Student: A lone methionine sits among the many valines, isoleucines and alanines of this helical site, which belongs to a methyl-accepting transducer domain-containing protein.

The target sequence is: MSISDSIINLATDVKKAADEISTSAQDVQQIGENTLSDTNNSRNSLESAVNEISNLVDAVTQIEQQLKNLQKSLDNVGKVASTIDDIAKQTNLLALNATIEAARAGEAGKGFAVVASEVKALANQTSAATGEIEKTLTELSDQTKVLIEHGSSTVKTAHTVQQSTDTIGNVIDSVQDAINNMGSSIQNIVAKTSDVDKGVVAILDHSKQNESVAA

The starting minibinder is: SGDDDDDRELERLAEKYLRAAADYLRAVLDLHRINLEYLRALRRWLEAIRRGDDDEVEEAAEEIERIERRLARAARRVARLERRLQRIKRAMN

Predicted structure:
């Protein structure tokens, strides 16, 4: 193979490689642009998620305050129920004393004994009703404590999600930086490939001139 | 006679330049192939984040680190071949 044939074959190989680089650069650029669009969509979704989590924390905090106010109200109802129970117990003792005095009065006390018995029954019914109120208050207090614990767990989970959104934001920034750096590299490579192509053309033109002179 | 010797020397340098250019452009094609792998890994990373799949996010991050090391090696090779090509170009002028 002559030197002229070797130069022509090499120049053809270099030109083919330059064409392949141009096509590959366009592919990289297109995928990069699509990926940048996806990062912008991801950032918008992330901003929406941050706002939703902030609203959730605010709502749970308000619910926790209402639950604490409910606990205070349950304590107050408990104090009233205890006072009513004390009154019922005192009424029961008064009715017992009235029953004893009616028995001492014999026949003259029979009407009074019926009334005393009725009052004693009412006192017992009142004490039984306060017992049911106290049982219901215990159940409500336990449920309120569980809801407060769920509220605290929800706020903790929301803070964990907020930390994750910071990490995701850093990933989005890293992807954008990688694509921007890649774009700069492609721009540089395209310029250098153009310089190589000009060198190939110059070599081919000089080779053609030497053939004409040699003839 | 002096002109003939100069023409033969220039043709030898031109062949050397074209061989160096081919080597340089092949290294550039390898770098672009790695860039495409990088873009695909970056897209997988974004998709894993959107799905909330923590295992896939970690796997994609490890893949990206491996590709970044391959990019650094390929970039160094391209730089070496570019310097060789420039030396030959200067010798032709």

How do they meet?

Tutor: The binder's first helix lies along the target's helices, passing that methionine, Met182, while its second helix adds a little contact. Every structure and outcome here is a prediction, with no affinity measurement behind it.

Student: The first round puts arginine in place of Leu36, on the binder's first helix. What happens?

Tutor: The swap is predicted to strengthen binding. Leucine touches only the target's Val28. Arginine keeps that contact, reaches Ile31, hydrogen-bonds to Ser24 and forms a salt bridge with Asp27. Its long carbon stem probably does leucine's job while its charged tip serves the polar neighbours. Although binder His32 and Arg43 each give up an interaction, Arg36 is carried forward.

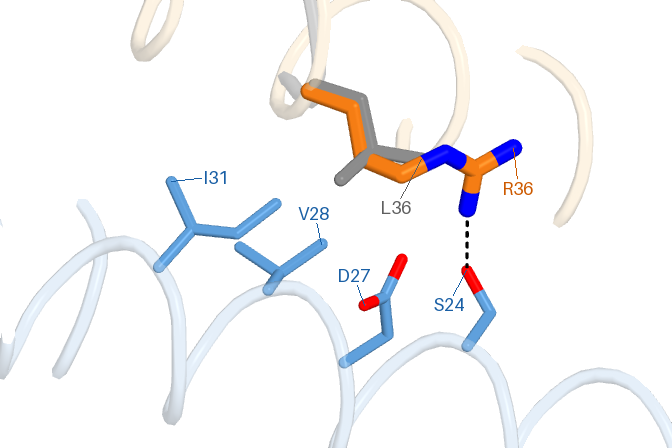
Arginine in place of Leu36, with the old side chain gray, the new one orange, and target Ser24, Asp27, Val28 and Ile31 blue. In every panel, a dashed line is a polar contact in that particular model; a bond that most other predictions lack is treated as absent in the text.

Student: What about valine in place of Leu29, on the same helix?

Tutor: It scores below the best design so far. Leucine meets the target's Ala17, Glu20 and Ile21, whereas valine reaches only Ile21. Lost contact may not be the cause, since valine's branching near the backbone also suits helices poorly. Leu29 stays.

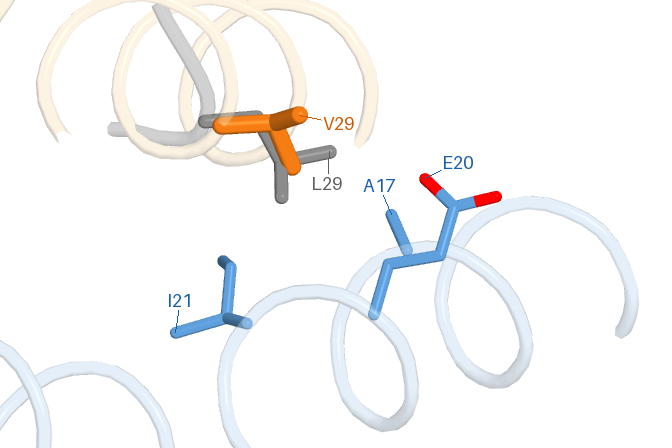
Valine in place of Leu29, beside target Ala17, Glu20 and Ile21.

Student: And glutamine in place of Glu82, on the second helix?

Tutor: The calculation disfavors it. Glutamine still rests against the target's Lys192 but, being neutral, loses the salt bridge. The two side chains are similar in shape, which suggests that the charge matters.

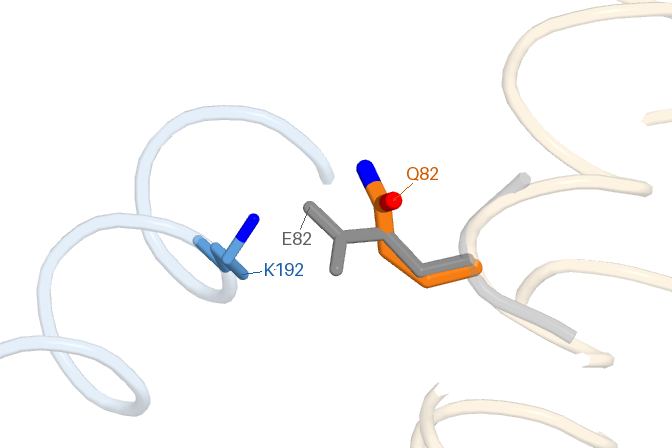
Glutamine in place of Glu82, next to target Lys192.

Student: How does the binder fare with glycine in place of Ala21 and glutamine in place of Leu46?

Tutor: The modelled interface deteriorates sharply, and no reliable arrangement of the complex emerges. Beforehand, Ala21 touches the target's Val14, and Leu46 its Val175. Glycine could loosen the helix and glutamine could suit a greasy patch badly, but their effects cannot be separated.

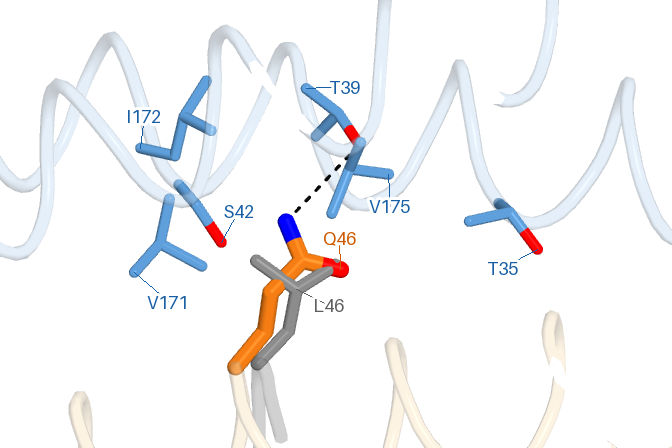
Glutamine in place of Leu46, with target residues including Thr39, Ser42 and Val175.

Student: Suppose it has tryptophan in place of Tyr38 and lysine in place of Glu82?

Tutor: That pair scores far below the best design so far, and the binder's placement becomes uncertain. Tyr38 normally covers the target's Ala178 and Met182, where tryptophan may be too bulky. Lysine would bring a like charge toward target Lys192. Either or both could be responsible.

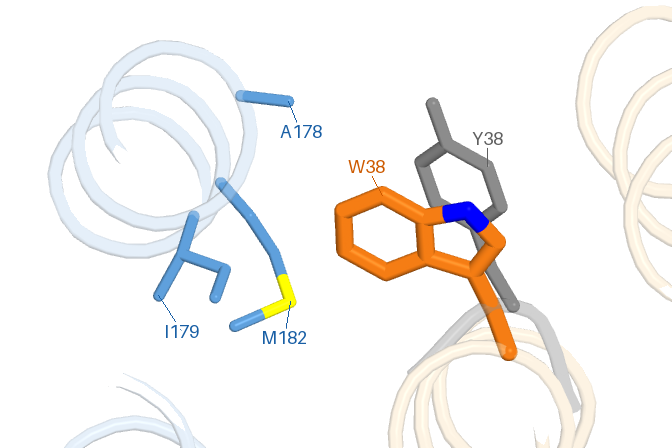
Tryptophan in place of Tyr38, with target Ala178, Ile179 and Met182.

Student: What comes of glutamate in place of Asn35 with leucine in place of Arg36?

Tutor: Together they are predicted to weaken binding. Glutamate keeps asparagine's contacts with the target's Val28 and Met182. Leucine gives up the hydrogen bond to Ser24, the salt bridge with Asp27 and the contact with Ile31. Undoing the first round plausibly explains the decline, leaving glutamate's own effect unknown.

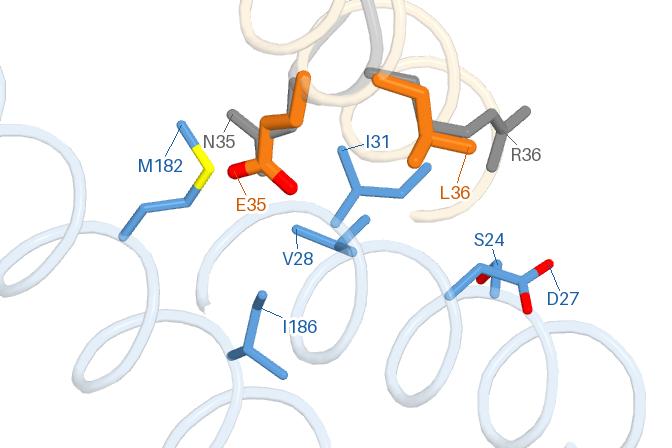
Leucine in place of Arg36 and glutamate in place of Asn35, near target Ser24, Asp27, Val28 and Met182.

Student: This round has tyrosine in place of Glu15 and valine in place of Leu46. How does it do?

Tutor: It is disfavored by the calculation. Tyrosine stays against the target's Leu10 but loses the hydrogen bond to Ser6. The shorter valine only grazes target Thr39, Ser42 and Val175, where leucine sits against Val175. Binder Glu11 and Ala14 also lose contacts, and neither swap can be blamed alone.

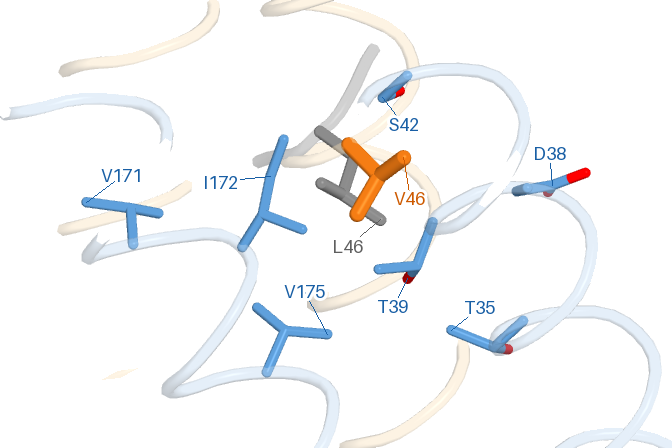
Valine in place of Leu46, with target residues including Thr39, Ser42 and Val175.

Student: What does tyrosine in place of Leu29 do?

Tutor: The modelled interface deteriorates. Leucine's packing against the target's Ala17, Glu20 and Ile21 gives way to glancing contact with Glu20, Ile21 and Ser24. The rigid ring apparently cannot settle here, despite its larger surface.

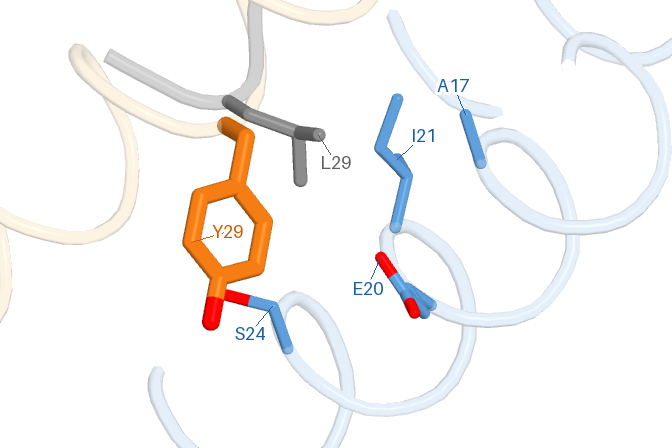
Tyrosine in place of Leu29, near target Ala17, Glu20, Ile21 and Ser24.

Student: And phenylalanine in place of both Tyr17 and Leu39?

Tutor: That is predicted to be very harmful, leaving no trustworthy model of the complex. In the best design so far, Tyr17 lies on the target's Ile203, and Leu39 nestles among its Val28, Ile31, Gly32 and Met182. A ring might overcrowd that space, though removing Tyr17's hydroxyl could also contribute.

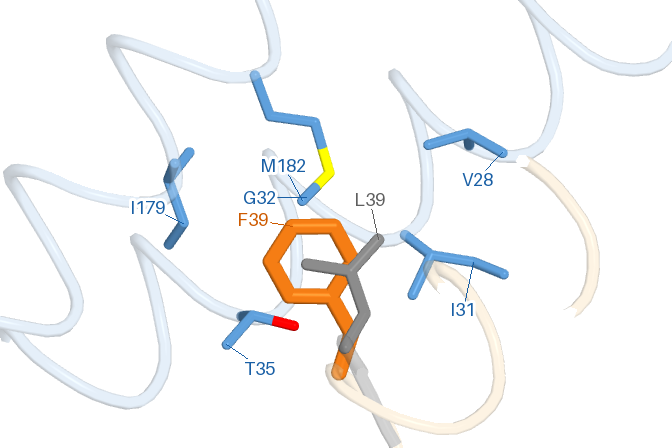
Phenylalanine in place of Leu39, with target residues including Val28, Ile31, Gly32 and Met182.

Student: How about tryptophan in place of Leu18?

Tutor: It scores below the best design so far. Leucine fits among the target's Ile7, Leu10, Ala11 and Ile203. With tryptophan the binder sits differently, and the ring meets target Ile3, Ile7, His206, Ser207 and Asn210. The original niche is probably too small for it.

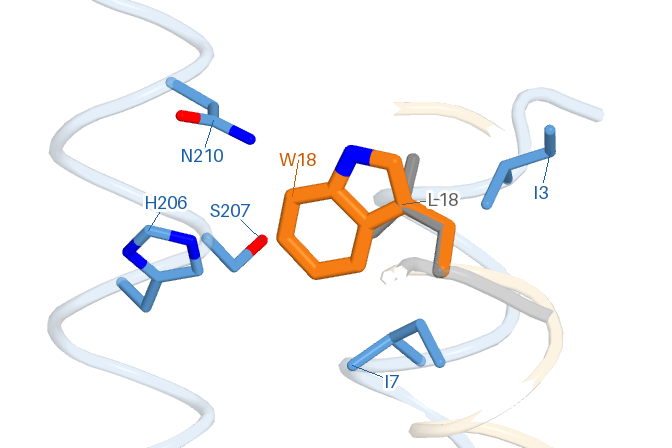
Tryptophan in place of Leu18, with the old binder laid onto the new pose, near target Ile3, Ile7, His206, Ser207 and Asn210.

Student: What follows from leucine in place of Glu11, near the start of the first helix?

Tutor: The calculation strongly disfavors it, and cannot place the binder with confidence. Glu11 leans on the target's Ile3 and Ile7, which would seem good company for leucine. The contacts do not explain this result.

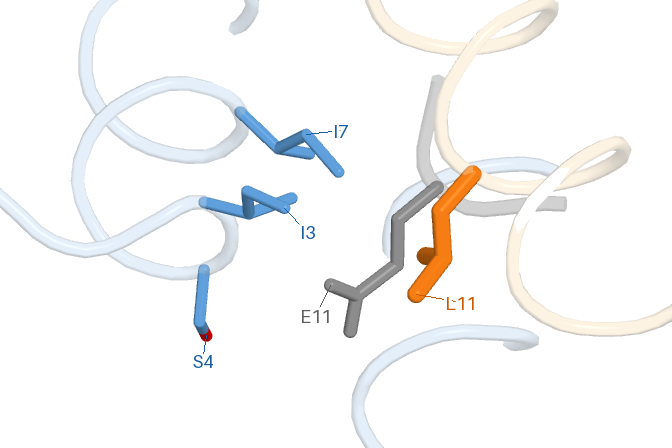
Leucine in place of Glu11, with target Ile3, Ser4 and Ile7.

Student: And glutamate in place of Leu29?

Tutor: It is predicted to be harmless, scoring about level, so Leu29 stays. Glutamate keeps only the target's Ile21. Elsewhere, binder His32 gains contact with Ile21 as Leu25 loses it, and Glu15 loses its hydrogen bond. Valine at this position also touches only Ile21 yet scores lower, so side-chain shape or helix preference may count for more than greasiness.

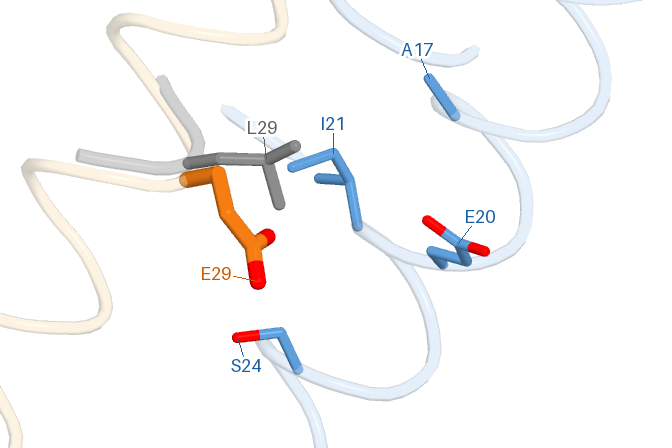
Glutamate in place of Leu29, near target Ala17, Glu20, Ile21 and Ser24.

Student: What happens with isoleucine in place of Tyr38 and valine in place of Ile49?

Tutor: Binding is predicted to weaken greatly, with no dependable structure to inspect. Both swaps shrink side chains that touch the target, Tyr38 at Ala178 and Met182, and Ile49 at Ile168 and Val171. Losing the broad ring may be costly, but this round does not isolate it.

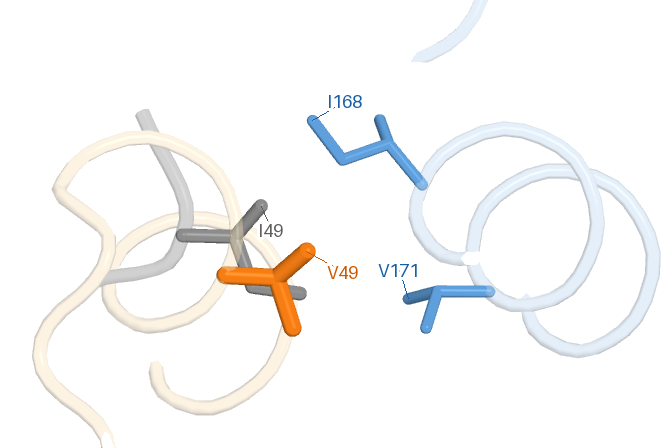
Valine in place of Ile49, with target Ile168 and Val171.

Student: How does tryptophan in place of Ala21 turn out?

Tutor: It scores far below the best design so far, and where the binder would sit is unclear. Alanine's methyl group meets the target's Val14. The likely reading is that the helices approach too closely here to admit a double ring.

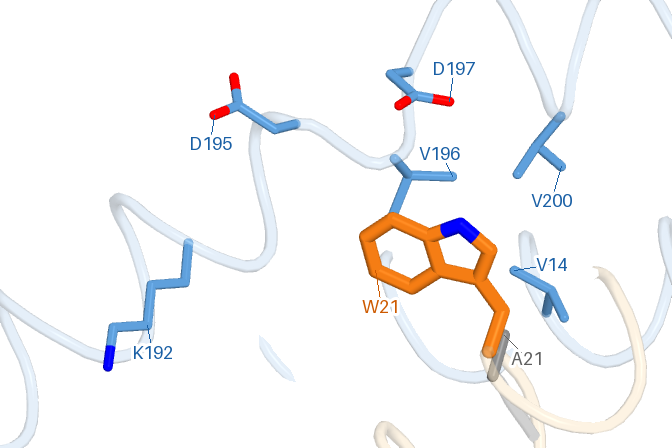
Tryptophan in place of Ala21, with target residues including Val14, Val196 and Val200.

Student: What of alanine in place of Glu11 with lysine in place of Arg19?

Tutor: The pair is predicted to be very harmful, and yields no convincing complex. Before the swaps, Glu11 touches the target's Ile3 and Ile7, and Arg19 its Leu10. Another steep fall on replacing Glu11 hints that this residue matters, although lysine may share the blame.

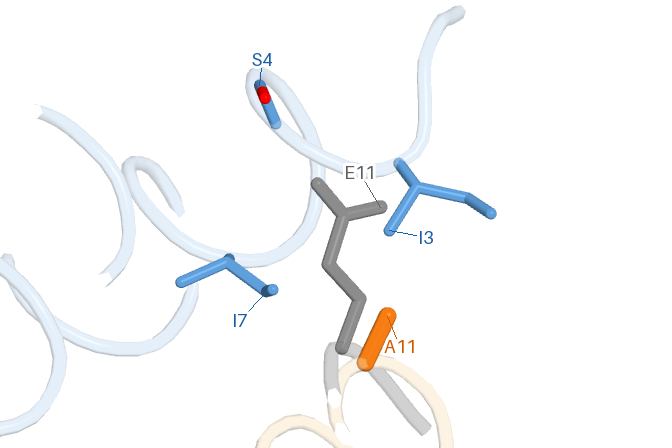
Alanine in place of Glu11, with target Ile3, Ser4 and Ile7.

Student: What about tyrosine in place of Leu25?

Tutor: The modelled interface improves. Tyrosine keeps leucine's contacts with the target's Val14, Ala17, Ala18 and Ile21, extends to Thr193 and Val196, and hydrogen-bonds to the backbone of Thr193 and Asp197. It seems to span the target's helices, the ring supplying packing and the hydroxyl a polar anchor. Binder Leu18 also picks up target Val200, and binder Leu85 picks up Val196. Tyr25 joins Arg36 in the best design so far.

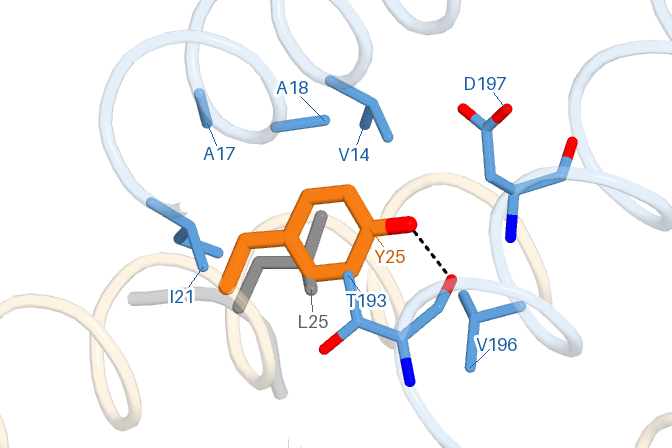
Tyrosine in place of Leu25, among target Val14, Ala17, Ala18, Ile21, Thr193, Val196 and Asp197.

Student: And leucine in place of Glu15 with valine in place of Ile49?

Tutor: The calculation favors the pair, and both are kept. Leucine trades a hydrogen bond to the target's Ser6 and contact with Leu10 for packing against Ser6 and Ile7. Valine preserves the contacts with target Ile168 and Val171, while binder Leu42 gains Ala178 and Trp45 gains Ser174. A closer fit at both ends of the helix may be the reason, but neither swap earns the credit alone.

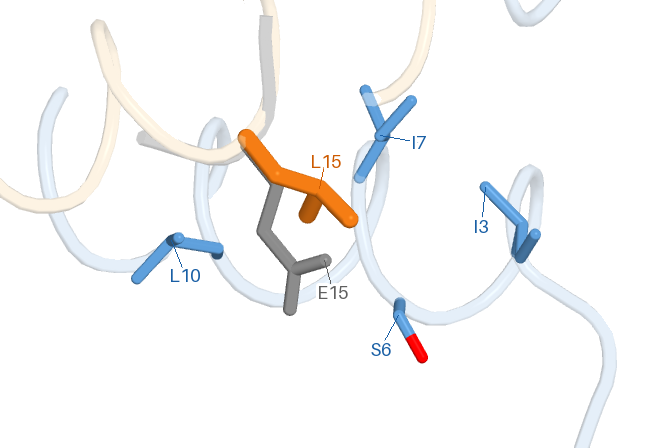
Leucine in place of Glu15, near target Ile3, Ser6, Ile7 and Leu10.

Student: Which design comes out best overall?

Tutor: The one carrying Leu15, Tyr25, Arg36 and Val49. It scores far above the start, and its interface is predicted with confidence.

Its sequence is: SGDDDDDRELERLALKYLRAAADYYRAVLDLHRINREYLRALRRWLEAVRRGDDDEVEEAAEEIERIERRLARAARRVARLERRLQRIKRAMN

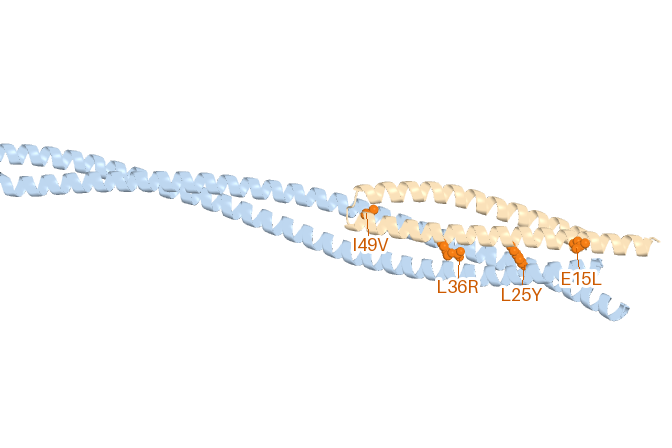
The whole final complex, with the target pale blue, the binder pale orange and the side chains that differ from the start as orange spheres.

Student: So what does this target want from a binder?

Tutor: The predictions favor a long, largely hydrophobic helical face, here including Leu18, Val28, Tyr38, Leu39, Leu42, Trp45 and Leu46, with polar groups where the target offers partners. Single swaps give the clearest support to tyrosine at binder position 25, reaching the target's backbone, arginine at 36, facing its Ser24 and Asp27, and glutamate at 82, facing its Lys192. Leucine at 15 and valine at 49 are favored as a pair, and position 29 accepts leucine or glutamate.

The predictions argue against tryptophan at 18 or 21, valine or tyrosine at 29, and replacing Glu11. Swaps at 38, 39 and 46 are disfavored only alongside other changes, so the case for keeping the tyrosine and leucines there is more tentative. Added bulk is favored where it preserves the existing packing and also reaches a polar partner.